The chemical problem at this site is to cover a spread of aliphatic and aromatic side chains while accommodating the charged groups among them. The target is an ImmA/IrrE family metallo-endopeptidase from Bacillota, possibly a single domain of it, and the binder is a helical miniprotein of 94 residues. No binder here has been made or tested; structures and binding effects alike are predictions.

Target sequence: MLVSLLSNEINEQDYLVEHNAKIIYKKLPKRIYGFVFRYRNICLIVINWNISKEKKKKTLLHEFAHIELSHLDKQKQLLEFSIENIEDEADRYIKFIID

Starting binder: GLLDKFKVILNARVEILIVIVEIILELPNISVSDDDFDRLRDRMHALVRRALRRFERVPDSPRSRRRVRREADEALFNAAREFARRIRRRARRQ

Here is the predicted structure of the unmutated complex.
Amino acid sequence: MLVSLLSNEINEQDYLVEHNAKIIYKKLPKRIYGFVFRYRNICLIVINWNISKEKKKKTLLHEFAHIELSHLDKQKQLLEFSIENIEDEADRYIKFIID
Amino acid sequence: GLLDKFKVILNARVEILIVIVEIILELPNISVSDDDFDRLRDRMHALVRRALRRFERVPDSPRSRRRVRREADEALFNAAREFARRIRRRARRQ
């Protein structure tokens, strides 16, 4: 659960195992922070190598939110991405949890 | 404006889909030439240009804009999927 990760009850590796997810770093245009997609029951999280460490951490959290939201909406295919200056439903979900 | 934001989103989706294709073809160790990827990129950029023209011509309503966006996303996804399928078939014949 993302709530457990944010409360430090579990770490990132525990979250990745729980959701059958893997992190891949790729060089992307700086405007693209990262994205997540599901392939053969594996959630593949791609993080832009070329962004700051702080942005990498925030982007990872954003993609975790998409994975969790995709479980709530069983009809939704998982292909979501983070773009500079564009907020989406995952950002709002994280804000709701933190508040 | 809205058109500029839509262009940014579609261009990002093209780059993302190219990386996805690279990843899923790397898993079975299928080699793909730079020329093949250039042709895919050219096809996707043509689809982006078509979507931008449609975005300019549809009624100024949220429903119409969402429909154009959805159809553009589907076209780009299908182009990537068709490319990956074609490359896989070519690799099996070799």

Each mutant is built on, and compared with, the best design so far, called the template. Mutations are always in the binder.

## Mutant 1

Problem: D73, in helix 3, has no steady contact with the target. True or false: D to L at position 73 is predicted to outperform the template in binding.

Solution: False, the two about tie. L73 finds no lasting partner either, so the added hydrophobic surface probably goes unused. The template stays.

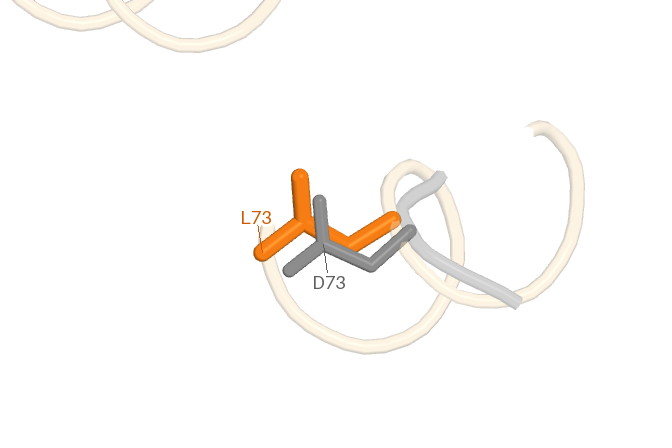
D to L at position 73, with no target residue near enough to draw; close-ups show the old side chain in gray, the new in orange and target residues in blue. In every panel, a dashed line is a polar contact in that particular model; some don't hold up in repeat predictions, and the text doesn't count them.

## Mutant 2

Problem: In helix 1, I16 rests on target I32, F35 and F81, and V19 on target F35. R88, in helix 3, hydrogen-bonds to target Y39 near the like-charged target R40. Is predicted binding worse or better with I to L at position 16, V to F at 19 and R to K at 88?

Solution: Far worse, and the mutant is set aside. It cannot be placed reliably on the target. Reshaping two packed side chains may spoil the fit, but no single mutation can be blamed.

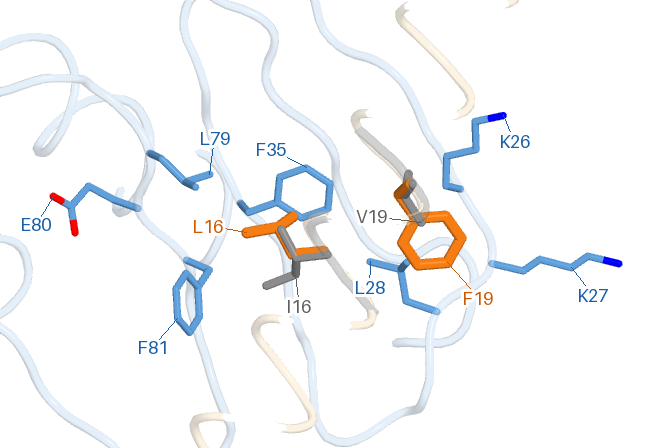
I to L at 16 and V to F at 19, overlaid on the template's pose near target K26, L28, F35, L79 and F81.

## Mutant 3

Problem: E26, in helix 1, forms a salt bridge with the target's K26. By your best estimate, does E to S at position 26 strengthen, weaken or preserve predicted binding?

Solution: It roughly preserves it. S26 gives up the bridge and gains nothing, suggesting that this ion pair adds little, perhaps because water competes for both charges. The template keeps E26.

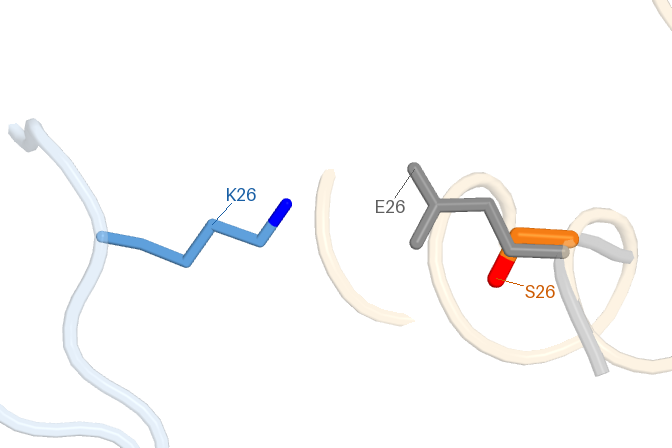
E to S at position 26, beside the target's K26.

## Mutant 4

Problem: I9, in helix 1, leans on target I86. Does I to M at position 9 give better predicted affinity than the template has?

Solution: No, about equal affinity. The binder shifts and M9 meets target I83 instead, apparently trading one hydrophobic contact for a comparable one. I9 stays.

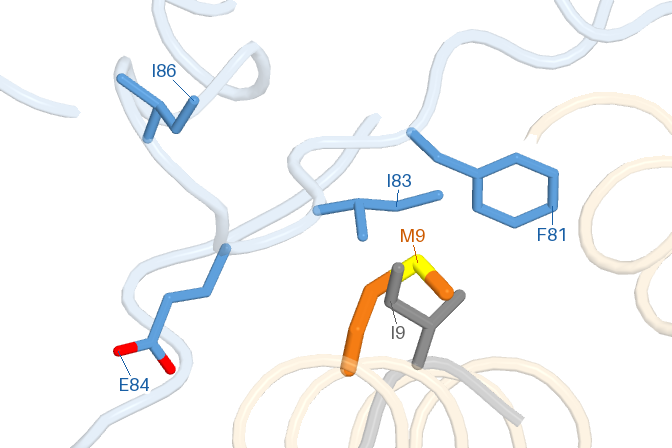
I to M at position 9, with target F81, I83, E84 and I86.

## Mutant 5

Problem: In helix 1, L17 grazes target L79, and I20 sits against target F35, F37 and L79. R69, in helix 3, has no steady partner. True or false: L to E at position 17, I to N at 20 and R to I at 69 together should outperform the template in predicted binding.

Solution: False, they underperform badly and are dropped. No dependable binding pose emerges. Burying polar groups against hydrophobic ones is costly, which makes N20 a plausible cause, though it is never tried alone.

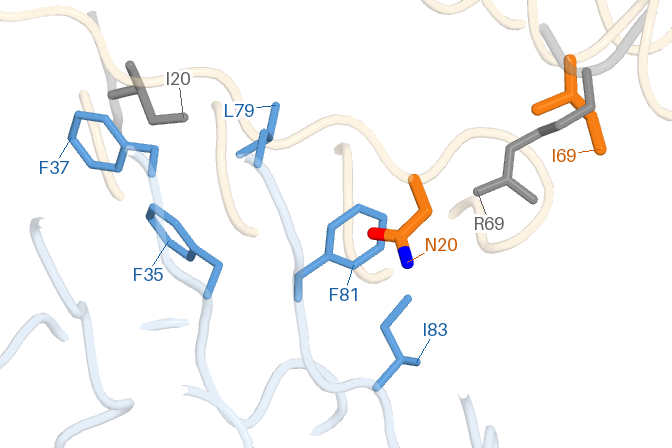
I to N at 20 and R to I at 69, overlaid on the template's pose, with target F35, F37, L79, F81 and I83.

## Mutant 6

Problem: K5, early in helix 1, makes no lasting target contact. Is modelled binding worse or better with K to Q at position 5?

Solution: Neither; it is essentially unchanged. Q5 is equally unengaged, so the charge seems to matter little in this pose. K5 stays.

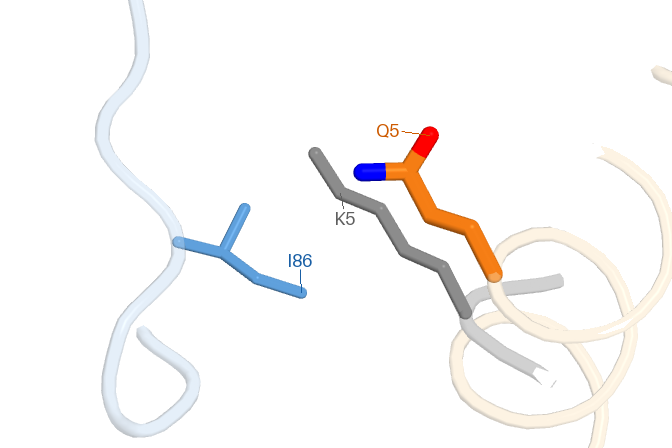
K to Q at position 5, near target I86.

## Mutant 7

Problem: K7, also in helix 1, has no steady partner on the target. Would you estimate that K to G at position 7 strengthens, weakens or preserves binding?

Solution: It strengthens it, by this prediction, and the mutant becomes the template. G7 makes no steady contact itself, but the pose shifts: binder E22 gains a salt bridge with target K26, and binder F77 meets target F96. Glycine usually loosens a helix and may let this one settle differently, although the contacts do not reveal how.

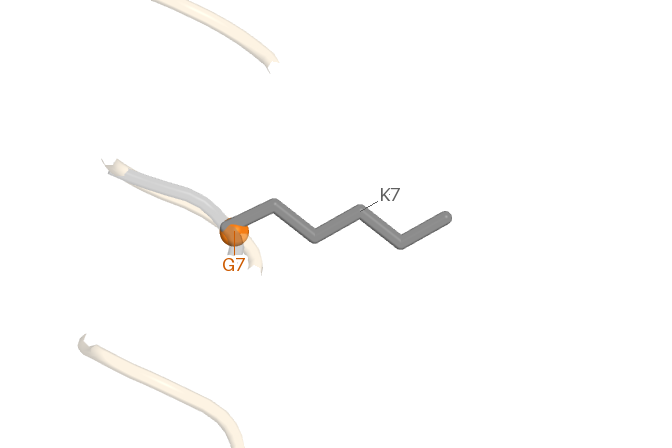
K to G at position 7, with the two binders overlaid and no target residue near enough to draw.

## Mutant 8

Problem: R69, in helix 3, still lacks a steady target contact. Does R to Y at position 69 improve on the template's predicted affinity?

Solution: No, affinity is predicted to be poorer. Y69 reaches target I94, but the binder moves and its F77 loses target F96. The new contact apparently fails to repay that rearrangement, and R69 stays.

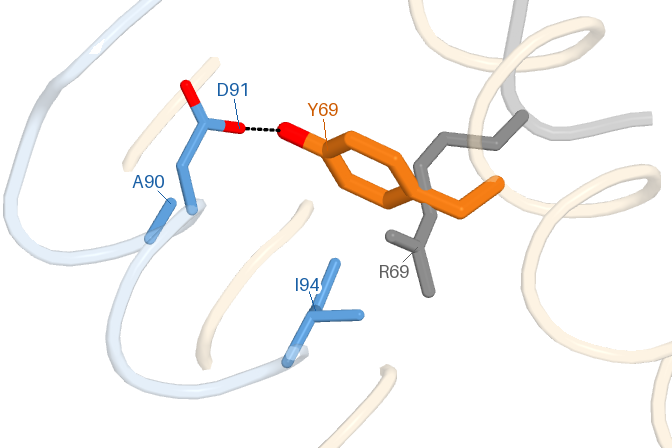
R to Y at position 69, with target A90, D91 and I94.

## Mutant 9

Problem: V8, in helix 1, only brushes target R31. True or false: with V to A at position 8, the binder is expected to outperform the template.

Solution: False, it is expected to underperform, so V8 stays. A8 loses the contact and the pose shifts, separating binder V19 and E22 from target K26, and binder F77 from target F96. Even a lightly touching side chain may help to seat the helix.

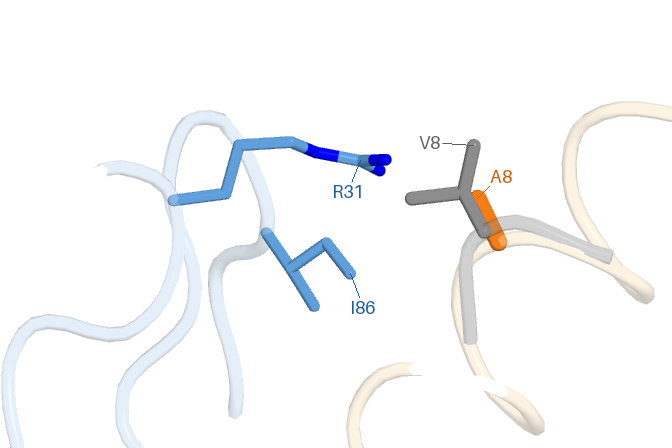
V to A at position 8, with target R31 and I86.

## Mutant 10

Problem: A80, in helix 3, has no lasting contact with the target. Is computed binding worse or better with A to G at position 80?

Solution: Neither; it is about the same. G80 is also out of contact, so the missing methyl group probably has no role at the interface. The template keeps A80.

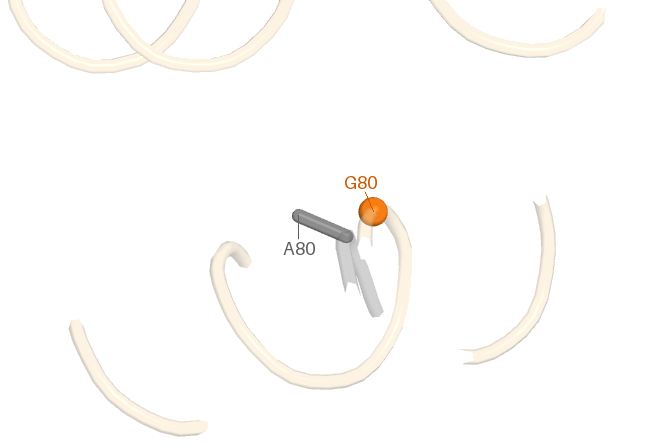
A to G at position 80, with no target residue near enough to draw.

## Mutant 11

Problem: In helix 1, I16 lies against target I32, F35 and F81, and I24 against target Y39. R85, in helix 3, has no steady partner. Do you estimate that I to Y at position 16, I to T at 24 and R to H at 85 strengthen, weaken or preserve binding?

Solution: They weaken it greatly, by this prediction, and are discarded. The mutant has no trustworthy pose. Y16 may crowd its neighbors and T24 offers less hydrophobic surface, but their effects cannot be separated. Both mutants that replace I16 fare badly, each with other mutations present.

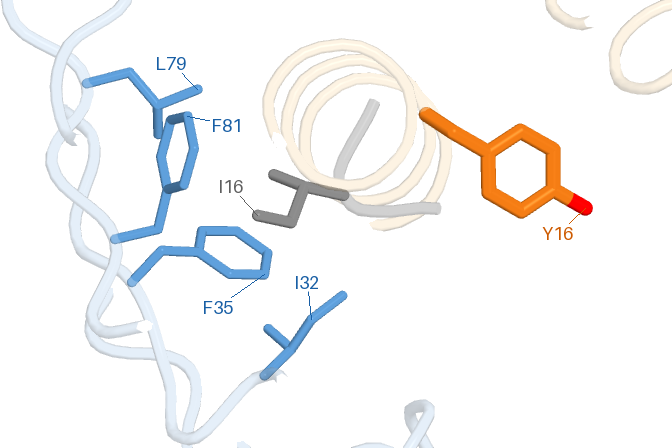
I to Y at position 16, overlaid on the template's pose among target I32, F35, L79 and F81.

## Mutant 12

Problem: In helix 1, A12 touches target I32 and R13 touches target F81. S61, in a loop, has no steady target contact. Do A to S at position 12, R to I at 13 and S to N at 61 give better predicted affinity?

Solution: Yes, better affinity, and all three enter the template. S12 hydrogen-bonds to target R31 while fitting against I32 and I83. I13 covers target F81 and I94, and N61 remains unengaged. Binder K5 now touches target I86 and forms a salt bridge with D91, while binder E15 gains target I32. A small hydroxyl beside arginine and a branched hydrocarbon on a hydrophobic patch both make chemical sense, but the credit belongs to the set.

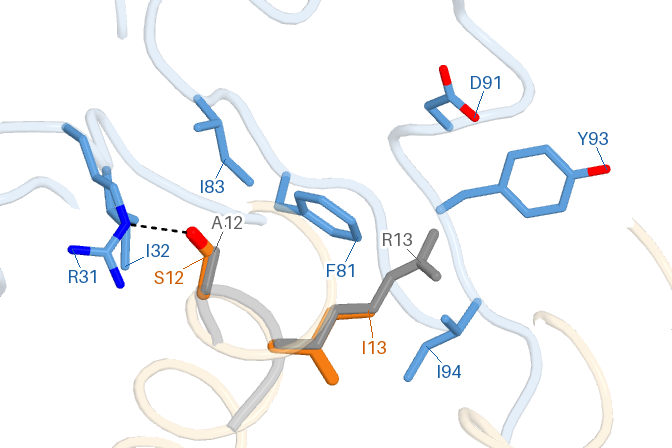
A to S at 12 and R to I at 13, with target R31, I32, F81, I83 and I94.

## Mutant 13

Problem: S12 hydrogen-bonds to target R31 and nestles against target I32 and I83. True or false: S to M at position 12 would outperform the template in modelled binding.

Solution: False, it would underperform. M12 touches the same three residues without the hydrogen bond. Binder K5 and I9 lose target I86, and binder I13 loses target F81, suggesting that the longer side chain props the helix away. S12 stays.

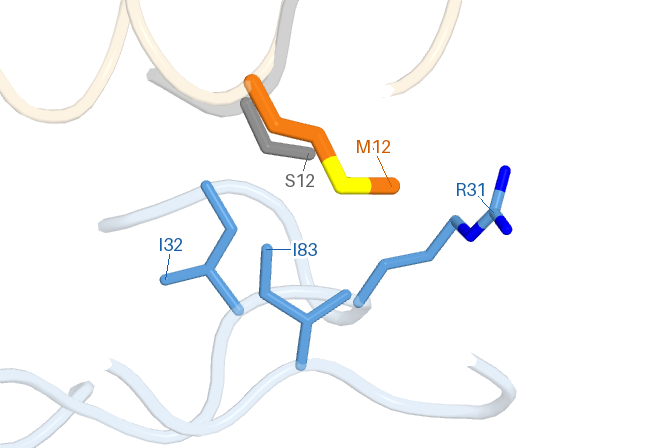
S to M at position 12, with target R31, I32 and I83.

## Mutant 14

Problem: F77, in helix 3, lies on target F96, I97 and I98. Is predicted binding worse or better with F to V at position 77?

Solution: Better, and V77 joins the template. It retains only target F96. Binder R81 gains a hydrogen bond to the backbone of target I97, while binder R69 loses one to the backbone of target Y93. The smaller side chain may let helix 3 sit more comfortably against this loop, despite touching less of it.

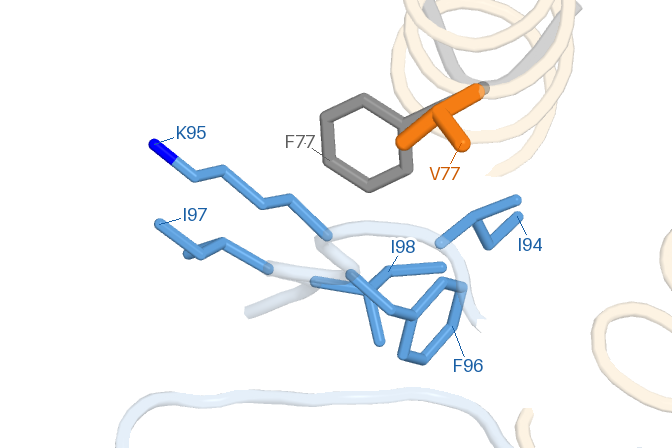
F to V at position 77, with target I94, K95, F96, I97 and I98.

## Mutant 15

Problem: S12 still sits against target I32 and I83, hydrogen-bonded to target R31. What is your estimate: does S to T at position 12 strengthen, weaken or preserve binding?

Solution: It weakens it, by this prediction, so S12 stays. T12 keeps the hydrogen bond and target I32, but trades target I83 for F81. Binder I23 gains target F37, while binder K5 loses target I86 and binder I9 loses target D91. Since both M and T fall short, limited room is a likelier explanation than hydrogen bonding alone.

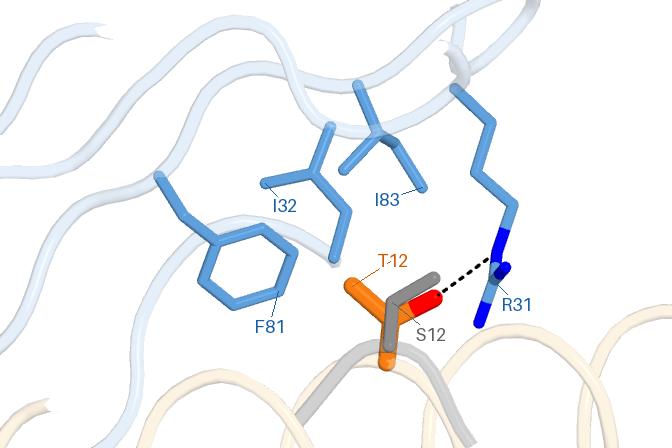
S to T at position 12, with target R31, I32, F81 and I83.

## Mutant 16

Problem: I23, in helix 1, presses on target I24 and K26. Does I to V at position 23 give the binder better predicted affinity?

Solution: No, far poorer affinity, and I23 stays. V23 holds no steady contact and the pose shifts. Binder K5 loses target I86 and D91, and binder I13 loses target F81. Valine is only one carbon smaller, but that reach appears to anchor the helix.

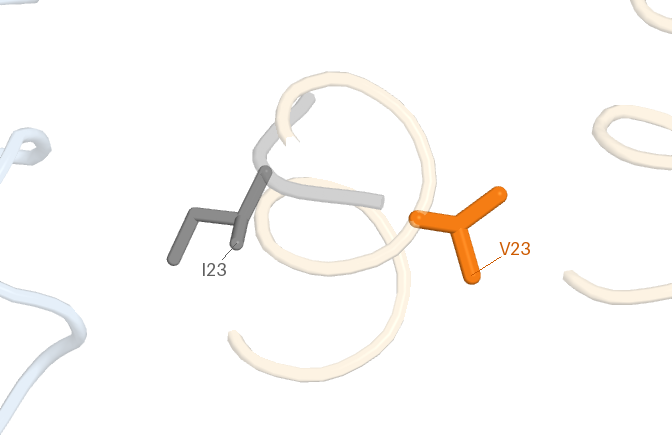
I to V at position 23, with the two binders overlaid and no target residue near enough to draw.

## Mutant 17

Problem: E22, in helix 1, forms a salt bridge with target K26. True or false: E to V at position 22 is predicted to bind better than the template.

Solution: False, it is predicted to bind worse, so E22 stays. V22 merely skims the lysine and cannot pair with its charge. This bridge seems to matter more than the one from binder E26 did in the starting design.

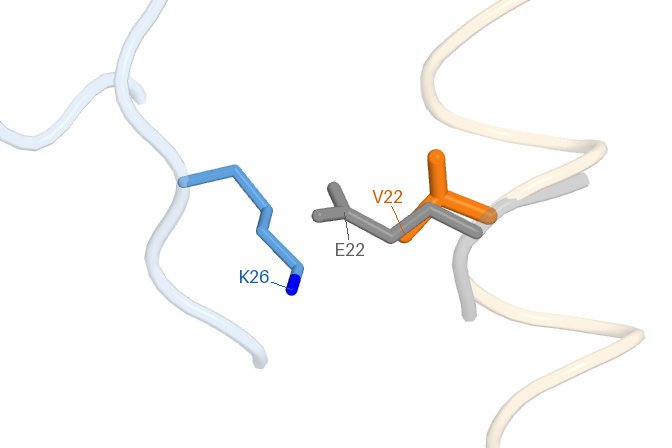
E to V at position 22, beside target K26.

## The resulting design

The best design overall is mutant 14, predicted to bind far better than the starting binder. It carries K to G at position 7, A to S at 12, R to I at 13, S to N at 61 and F to V at 77.

Final binder: GLLDKFGVILNSIVEILIVIVEIILELPNISVSDDDFDRLRDRMHALVRRALRRFERVPDNPRSRRRVRREADEALVNAAREFARRIRRRARRQ

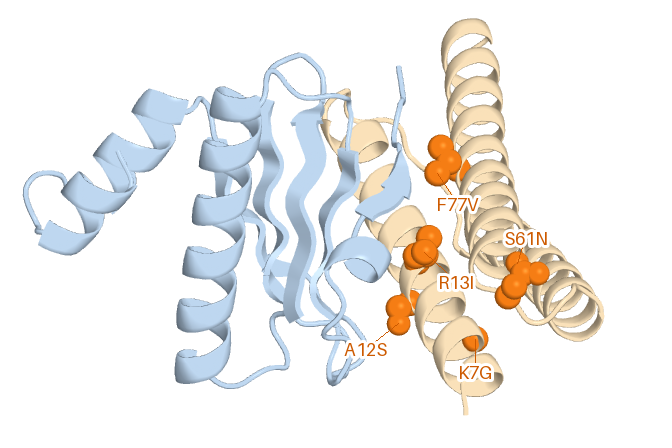
The whole final complex, with the target in pale blue, the binder in pale orange and the side chains that differ from the start as orange spheres.

The predictions favor a hydrophobic stripe along helix 1. Binder I13, I16, V19 and I20 cover the target surface around I32, F35, F37, L79 and F81, while binder I24 and L27 rest on target Y39. Position 23 needs isoleucine's reach toward target I24 and K26, and position 8 does better with valine than alanine. Position 9 tolerates either isoleucine or methionine.

Around that stripe, the models favor a small serine at 12 for target R31 and a glutamate at 22 for target K26. Binder K5 and R69 pair with target D91. Away from the contacts, glycine is preferred to lysine at 7. On helix 3, valine suits position 77 better than phenylalanine, with binder R81 bonding to the backbone of target I97 and binder R88 to target Y39.

The predictions argue against enlarging position 12, trimming 8 or 23, making 22 hydrophobic or placing tyrosine at 69. Bulky or polar replacements within the stripe also look risky, although that evidence comes only from combined mutations.